User: The surface this nanobody covers on its target, an acylphosphatase from Methanomicrobiales, is largely helical, with loops at its edges.

Target sequence: MAIKRSRVIAEGRVQGVGYRMFVRDLAAMYHLNGWVKNCTDGTVEVVIEGEEESVNEMIEAMYARDSYVIRVDRLITKKETPIGDTGFEIRR

Starting nanobody: EVQLVESGGGLVQAGGSLRLSCAASGFTVSSYIMGWYRQAPGKQRVVVASITTSGYTSYANSVKGRFTISRDNAKNTVYLQMNSLKPEDTAVYYCARLGFTERGYSVSWGQGTQVTVSS

The predicted pose of the binder on its target:
């Protein structure tokens, strides 16, 4: 029931392989708000906000464990104070 | 070859119920995140229910308490039980698998099944 906001940095082979689209679709499926973007250092940065159990479930799904092309070596998570984000977008 | 075949759609009066089935082949449904999407005429396709590999389910607010996603691993089938149907639930319903290919992330879709809810 609690609202949670998490910032997640995905490290690995996560750019150019559809990972941002996967993250967007996960957020839609878990009904979470926020955004995703590619970073210049090769990582992907994700912010998700919504129901705490859904946030936790989405972070686990973000490992993309069944992919040989997407390789998530590490997810670095940081809890943040919810800010009331609406919608979910892919940012530059 | 991955295939998703939806069935169970039809015409139903408001307040009625339908159960949609998504028979999957070429993969095991419990190994992927599965979802039901719908597309009303002139609108974008949106997710209404999902089920994860661990069995965690999630629903759009507009269907919470009325729709239930489930799966039967022995039949390799995902279901959507739709109760208390409203005219605004009228749409083509699609089963989807969030999956991965040698090109990366990919969604597999069924061909859809029409649900029409009359007043």
């Amino acid at each position: 029931m609690a609202i949670k906001r998490s910032r997640v940095i995905a490290e690995g082979r996560v750019q150019g392989v559809g990972y941002r689209m996967f993250v967007r679709d996960l957020a839609a499926m878990y009904h979470l708000n926020g955004w995703v973007k590619n970073c210049t250092d090769g990582t992907v940065e994700v912010v998700i906000e919504g129901e705490e159990e859904s946030v936790n479930e989405m972070i686990e799904a973000m490992y993309a464990r069944d992919s040989y092309v997407i390789r998530v070596d590490r997810l670095i998570t940081k809890k943040e104070t919810p800010i009331g984000d609406t919608g979910f977008e892919i940012r530059r | 070859e991955v295939q998703l075949v939806e069935s169970g759609g039809g015409l139903v009066q408001a307040g009625g119920s339908l159960r949609l089935s998504c028979a999957a082949s070429g993969f095991t449904v419990s190994s992927y995140i599965m979802g039901w999407y719908r597309q009303a005429p002139g609108k974008q396709r949106v997710v209404v229910a999902s089920i994860t590999t661990s069995g965690y389910t999630s629903y759009a607010n507009s269907v919470k308490g009325r729709f239930t996603i489930s799966r039967d691993n022995a039949k390799n089938t995902v279901y959507l039980q739709m109760n208390s149907l409203k005219p605004e639930d009228t749409a083509v319903y699609y089963c989807a698998r969030l999956g991965f290919t040698e090109r990366g992330y990919s969604v597999s879709w069924g061909q859809g099944t029409q649900v029409t809810v009359s007043s």

How do the two fit together?

Reply: The structures and binding effects described here all come from computational prediction, not from experiment. The binder's Ile33, Tyr37, Val47, Ser50 and Leu98 gather around the target's Met29. CDR2 reaches the target's Tyr30, His31 and the helix bearing Glu53, Ser54 and Glu57, while Phe100 and Tyr105 of CDR3 lie against the target's Phe22 and nearby loops.

User: What does Y59F in CDR2 do?

Reply: It is predicted to leave the stability of the complex about the same. Binder Tyr59 hydrogen-bonds through its backbone to the target's His31, whereas phenylalanine only grazes that residue. Neither the bond nor the hydroxyl seems essential. The starting design remains the reference, the best so far.

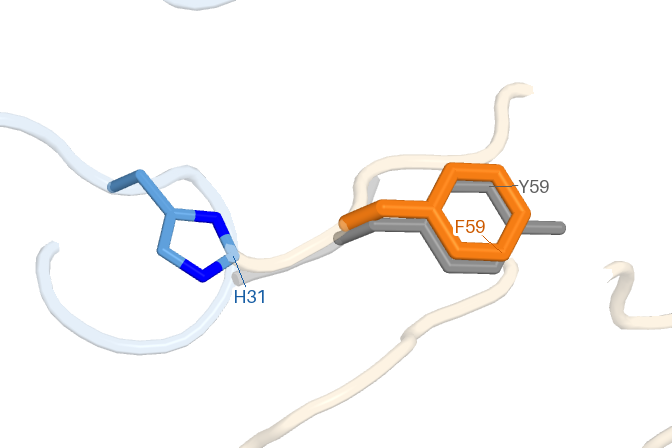
Y59F beside the target's His31, with the old side chain gray, the new one orange and target residues blue. Dashes in these pictures mark polar contacts in a single prediction; the discussion ignores those that don't recur across predictions.

User: And S54E in the binder's CDR2?

Reply: This mutation is predicted to destabilize the complex. The serine lightly touches the target's Glu57, and glutamate finds no lasting contact. A negative charge is probably unwelcome beside this acidic helix.

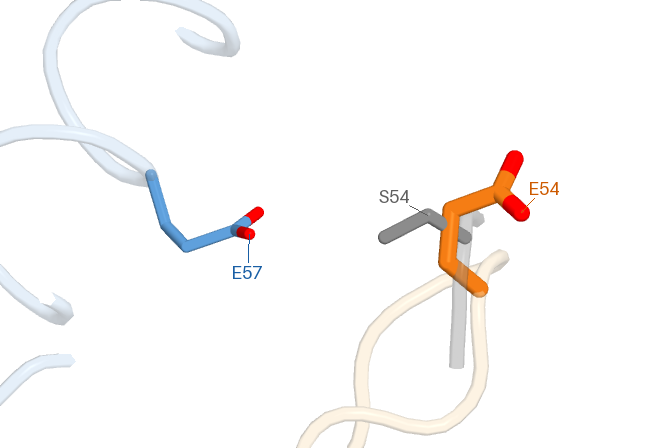
S54E with the target's Glu57.

User: How does S50V, also in CDR2, fare?

Reply: Strong destabilization is predicted. Binder Ser50 rests against the target's Met29 and hydrogen-bonds to its backbone. Valine keeps the packing but has no hydroxyl, so it may leave a backbone group buried without a partner.

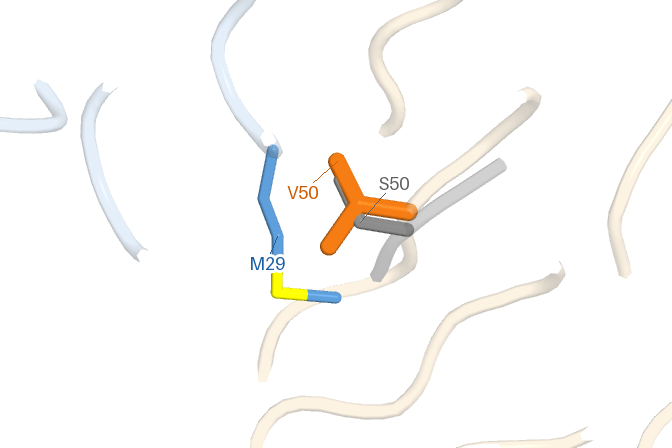
S50V with the target's Met29.

User: What about L98F in CDR3?

Reply: It is predicted to destabilize the complex greatly. Binder Leu98 sits against the target's Met29, but the mutant cannot be placed reliably on the target, so its contacts are unknown. The ring may be too bulky for this space.

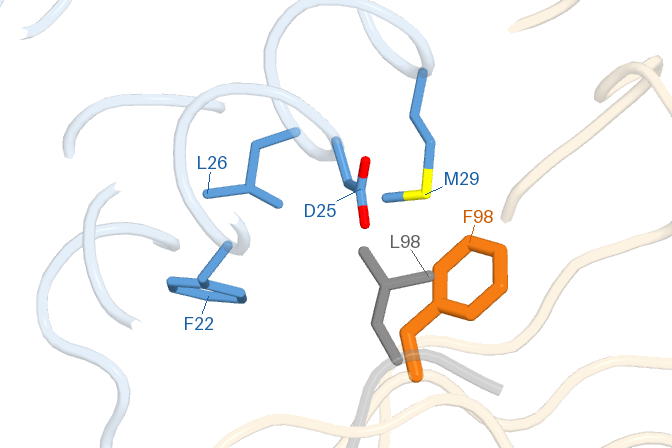
L98F with the target's Phe22, Asp25, Leu26 and Met29.

User: What happens with E102F in CDR3?

Reply: Predicted stability hardly changes. Binder Glu102 brushes the target's Val69, while phenylalanine leans on the target's Tyr68. Elsewhere, binder Val47 and Leu98 gain packing, but binder Tyr105 loses its backbone hydrogen bond to the target's Val17. These changes may offset each other, and the mutation is not kept.

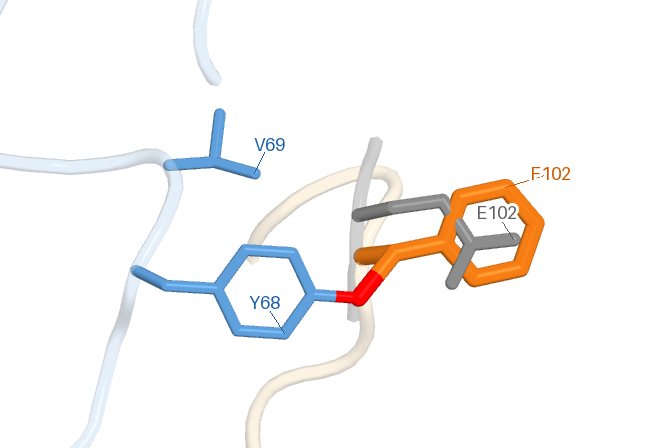
E102F with the target's Tyr68 and Val69.

User: And Y56S in CDR2?

Reply: The complex is predicted to be destabilized. Binder Tyr56 spreads across the target's Tyr30, Glu53, Ser54 and Glu57 and hydrogen-bonds to that Ser54. The short replacement scarcely reaches Glu57. A new salt bridge from binder Lys64 to the target's Glu51 apparently cannot make up for the lost ring.

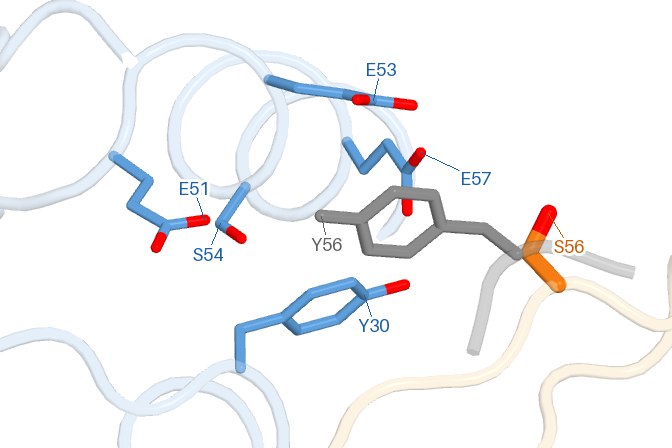
Y56S with the target's Tyr30, Glu51, Glu53, Ser54 and Glu57.

User: What does S58P in CDR2 do?

Reply: It is predicted to stabilize the complex greatly, and this mutant becomes the reference. Binder Ser58 hydrogen-bonds to the backbone of the target's Met29; proline gives that up and settles against the target's Tyr30. Binder Val47 gains contact with the target's His31, and binder Leu98 with its Asp25. Meanwhile, binder Tyr59 and Tyr105 lose their backbone hydrogen bonds, and Tyr105 leaves the target's Gly18. Proline's nonpolar ring suits an aromatic neighbor and restricts the backbone, either of which could explain the gain.

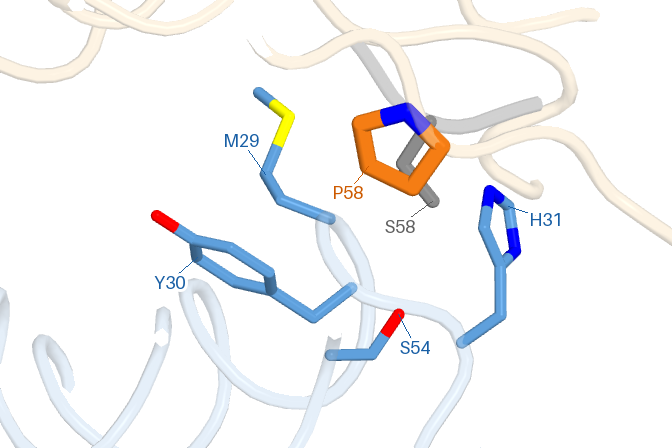
S58P with the target's Met29, Tyr30, His31 and Ser54.

User: With Pro58 in place, how does Y105I in CDR3 fare?

Reply: It is predicted to destabilize the complex. Binder Tyr105 lies along the target's Met21, Phe22 and Asp25, hydrogen-bonding to the aspartate. Isoleucine retains only Phe22. Although binder Leu98 picks up the target's Leu26, the tyrosine's reach and hydroxyl seem to matter more.

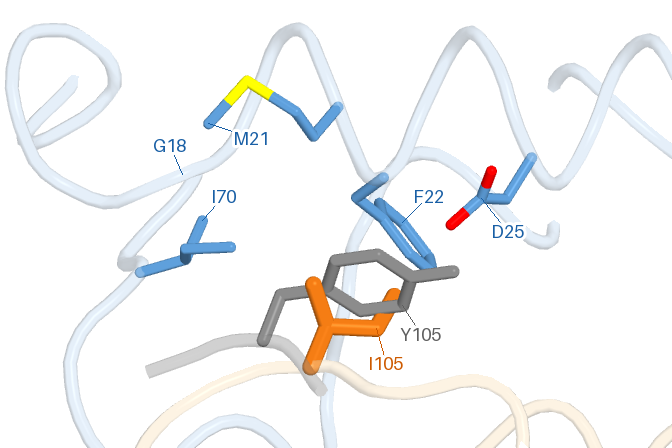
Y105I with the target's Gly18, Met21, Phe22, Asp25 and Ile70.

User: What about V107L in CDR3?

Reply: The predicted effect is neutral, so the reference stands. Binder Val107 skims the target's Asp25, and leucine skims both Asp25 and Met29. The extra carbon appears to add no firm packing.

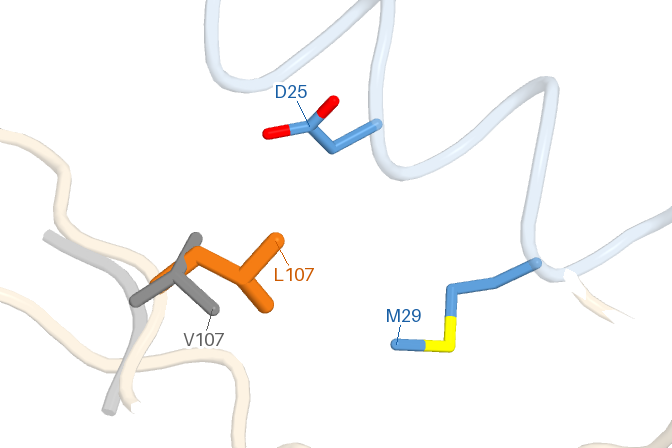
V107L with the target's Asp25 and Met29.

User: And G35E in CDR1?

Reply: This mutation is predicted to destabilize the complex severely. Binder Gly35 just touches the target's Met29, and the mutant yields no trustworthy bound arrangement. Glycine plausibly leaves room for the methionine, where glutamate would force bulk and charge into nonpolar surroundings.

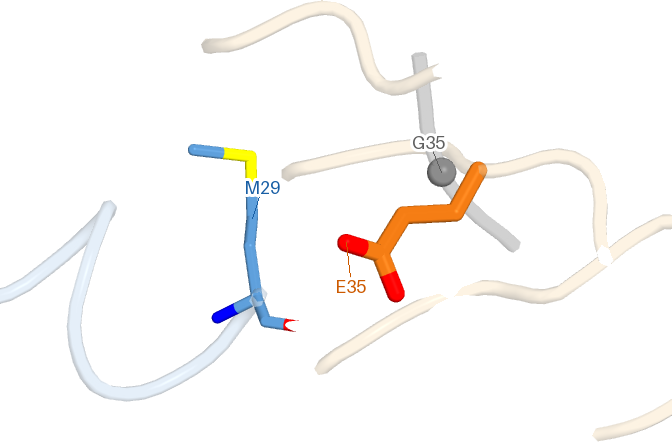
G35E with the target's Met29.

User: What happens with T52S in CDR2?

Reply: Stabilization of the complex is predicted, so T52S joins S58P in the reference. Binder Thr52 presses against the target's Tyr30, whereas serine only brushes Tyr30 and Glu57. Binder Tyr105 also regains the target's Gly18. Removing a methyl group might ease crowding, but the contacts do not clearly explain the gain.

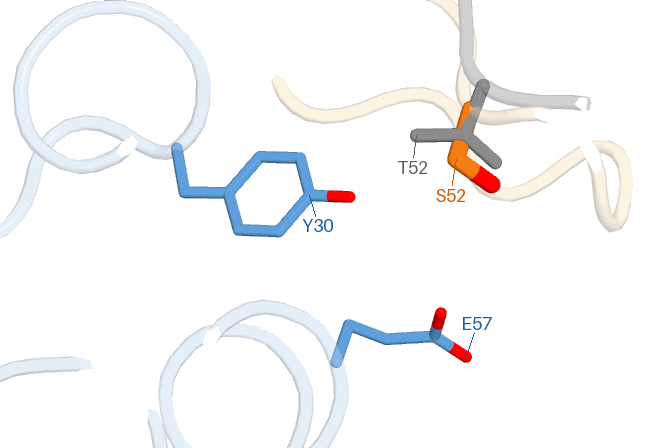
T52S with the target's Tyr30 and Glu57.

User: How does Y56R compare with that reference?

Reply: It is predicted to destabilize the complex. Binder Tyr56 now covers the target's Glu53, Ser54 and Glu57, with hydrogen bonds to that serine's backbone and side chain. Arginine forms a salt bridge with Glu57 but loses the rest. Matching the helix's charge seems a poor trade for that broader fit.

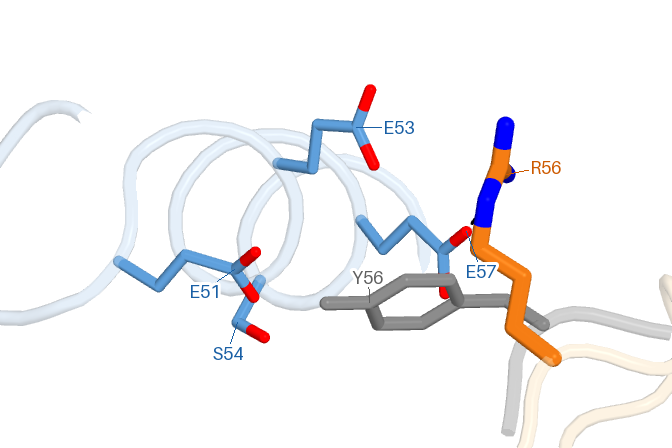
Y56R with the target's Glu51, Glu53, Ser54 and Glu57.

User: And Y56H?

Reply: The complex is predicted to be about as stable as before, and tyrosine stays. Histidine lies against the target's Tyr30, Glu53 and Glu57 and hydrogen-bonds to its Glu53 and Ser54. Binder Ile33 also meets the target's Tyr30, and binder Ser52 bonds to its Glu57. Another flat, polar ring can apparently do the tyrosine's job.

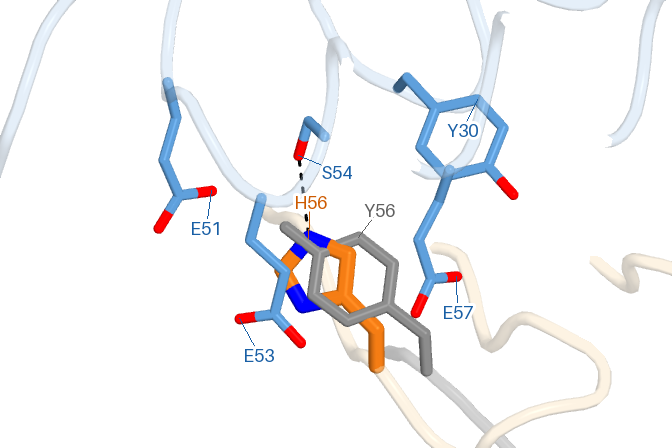
Y56H with the target's Tyr30, Glu51, Glu53, Ser54 and Glu57.

User: What does V107K do?

Reply: No real change in stability is predicted, and it is not carried forward. Lysine turns valine's faint contact with the target's Asp25 into packing and a salt bridge, and binder Tyr105 recovers its backbone bond to the target's Val17. The cost of ordering lysine and shedding water may cancel the benefit.

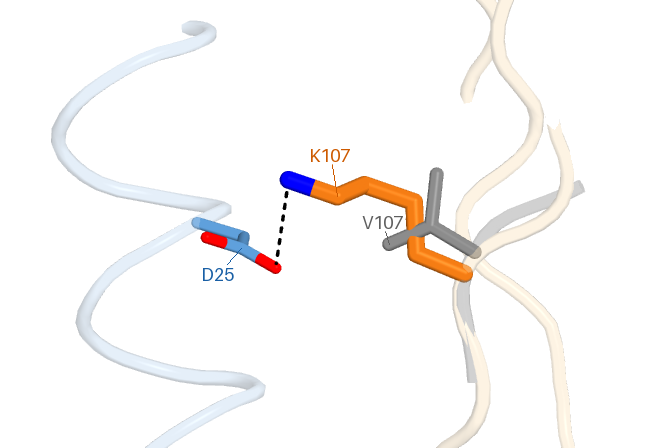
V107K with the target's Asp25.

User: What about S31T in CDR1?

Reply: Predicted stability is essentially unchanged, as is the reference. Both serine and threonine make only glancing contact with the target's Asp66, which suggests a peripheral position. The backbone bond between binder Tyr105 and the target's Val17 appears here too, without evident benefit.

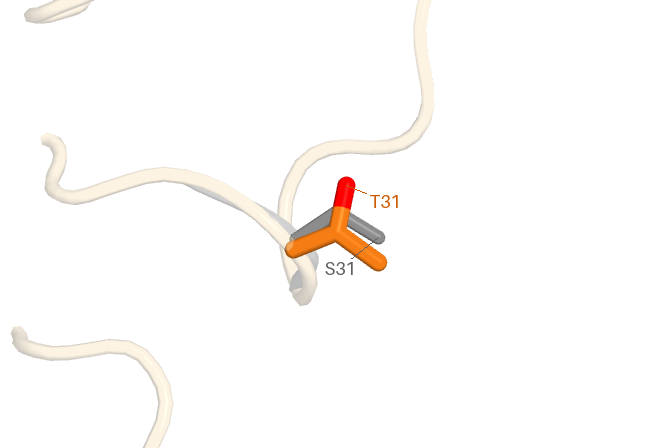
S31T, with no target residue near enough to be drawn.

User: How does Y56T fare?

Reply: Threonine here is predicted to destabilize the complex. It touches and hydrogen-bonds to the target's Glu57 but loses the tyrosine's hold on the target's Glu53 and Ser54, though binder Tyr105 regains its backbone bond. Serine and arginine lose the same helix contacts while histidine keeps them, which suggests that they matter.

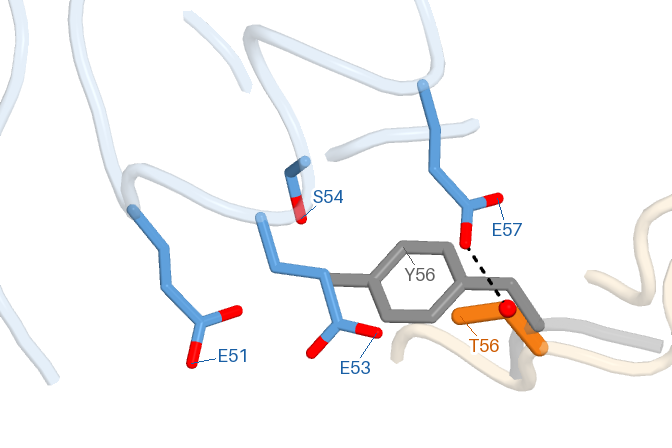
Y56T with the target's Glu51, Glu53, Ser54 and Glu57.

User: And L98I?

Reply: The prediction is that it destabilizes the complex. In the reference, binder Leu98 nestles against the target's Asp25, Leu26 and Met29. Isoleucine keeps Met29 but exchanges the other two for Phe22, and binder Tyr105 loses the target's Gly18. Since phenylalanine also fares poorly, shape seems to matter here beyond hydrophobicity.

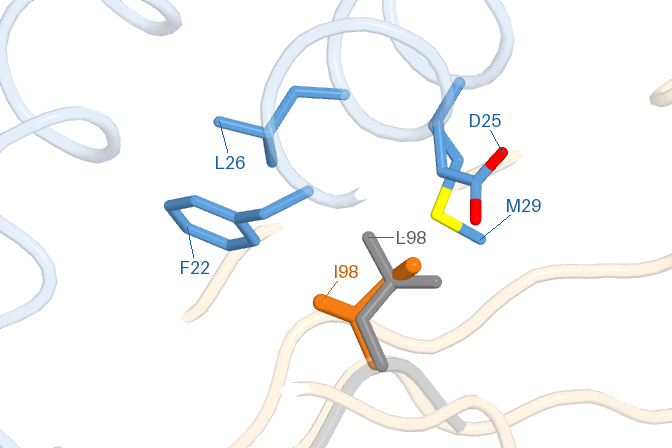
L98I with the target's Phe22, Asp25, Leu26 and Met29.

User: Which design comes out best overall?

Reply: The one carrying S58P and T52S. It is predicted to form a far more stable complex than the starting nanobody, and its interface is modelled with confidence.

Final sequence: EVQLVESGGGLVQAGGSLRLSCAASGFTVSSYIMGWYRQAPGKQRVVVASISTSGYTPYANSVKGRFTISRDNAKNTVYLQMNSLKPEDTAVYYCARLGFTERGYSVSWGQGTQVTVSS

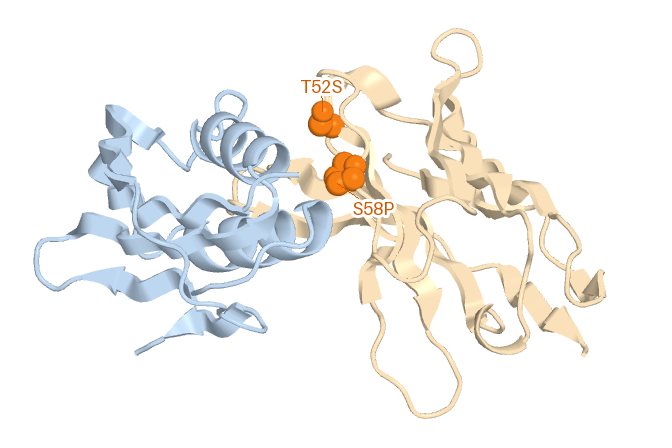
The whole final complex, with the target pale blue, the binder pale orange and the side chains changed by T52S and S58P as orange spheres.

User: What does this target want from a binder?

Reply: The predictions favor a close-fitting pocket for the target's Met29, lined by binder Ile33, Tyr37, Val47 and Leu98, with Gly35 leaving room and Ser50 bonding to the target's backbone. Near the target's Tyr30, they favor proline at binder position 58 and serine over threonine at 52.

On the flanks, they favor rings that can hydrogen-bond: tyrosine or histidine at binder position 56 for the acidic helix, and tyrosine at 105 for the target's Met21, Phe22 and Asp25. Binder Phe100 also packs broadly, though no mutant tests it. Binder positions 31, 59, 102 and 107 tolerate the substitutions tried.

In the binder, the predictions argue against glutamate at 35 or 54, valine at 50, reshaping Leu98, and removing the rings at 56 or 105. They also give no reason to trade close packing for a salt bridge.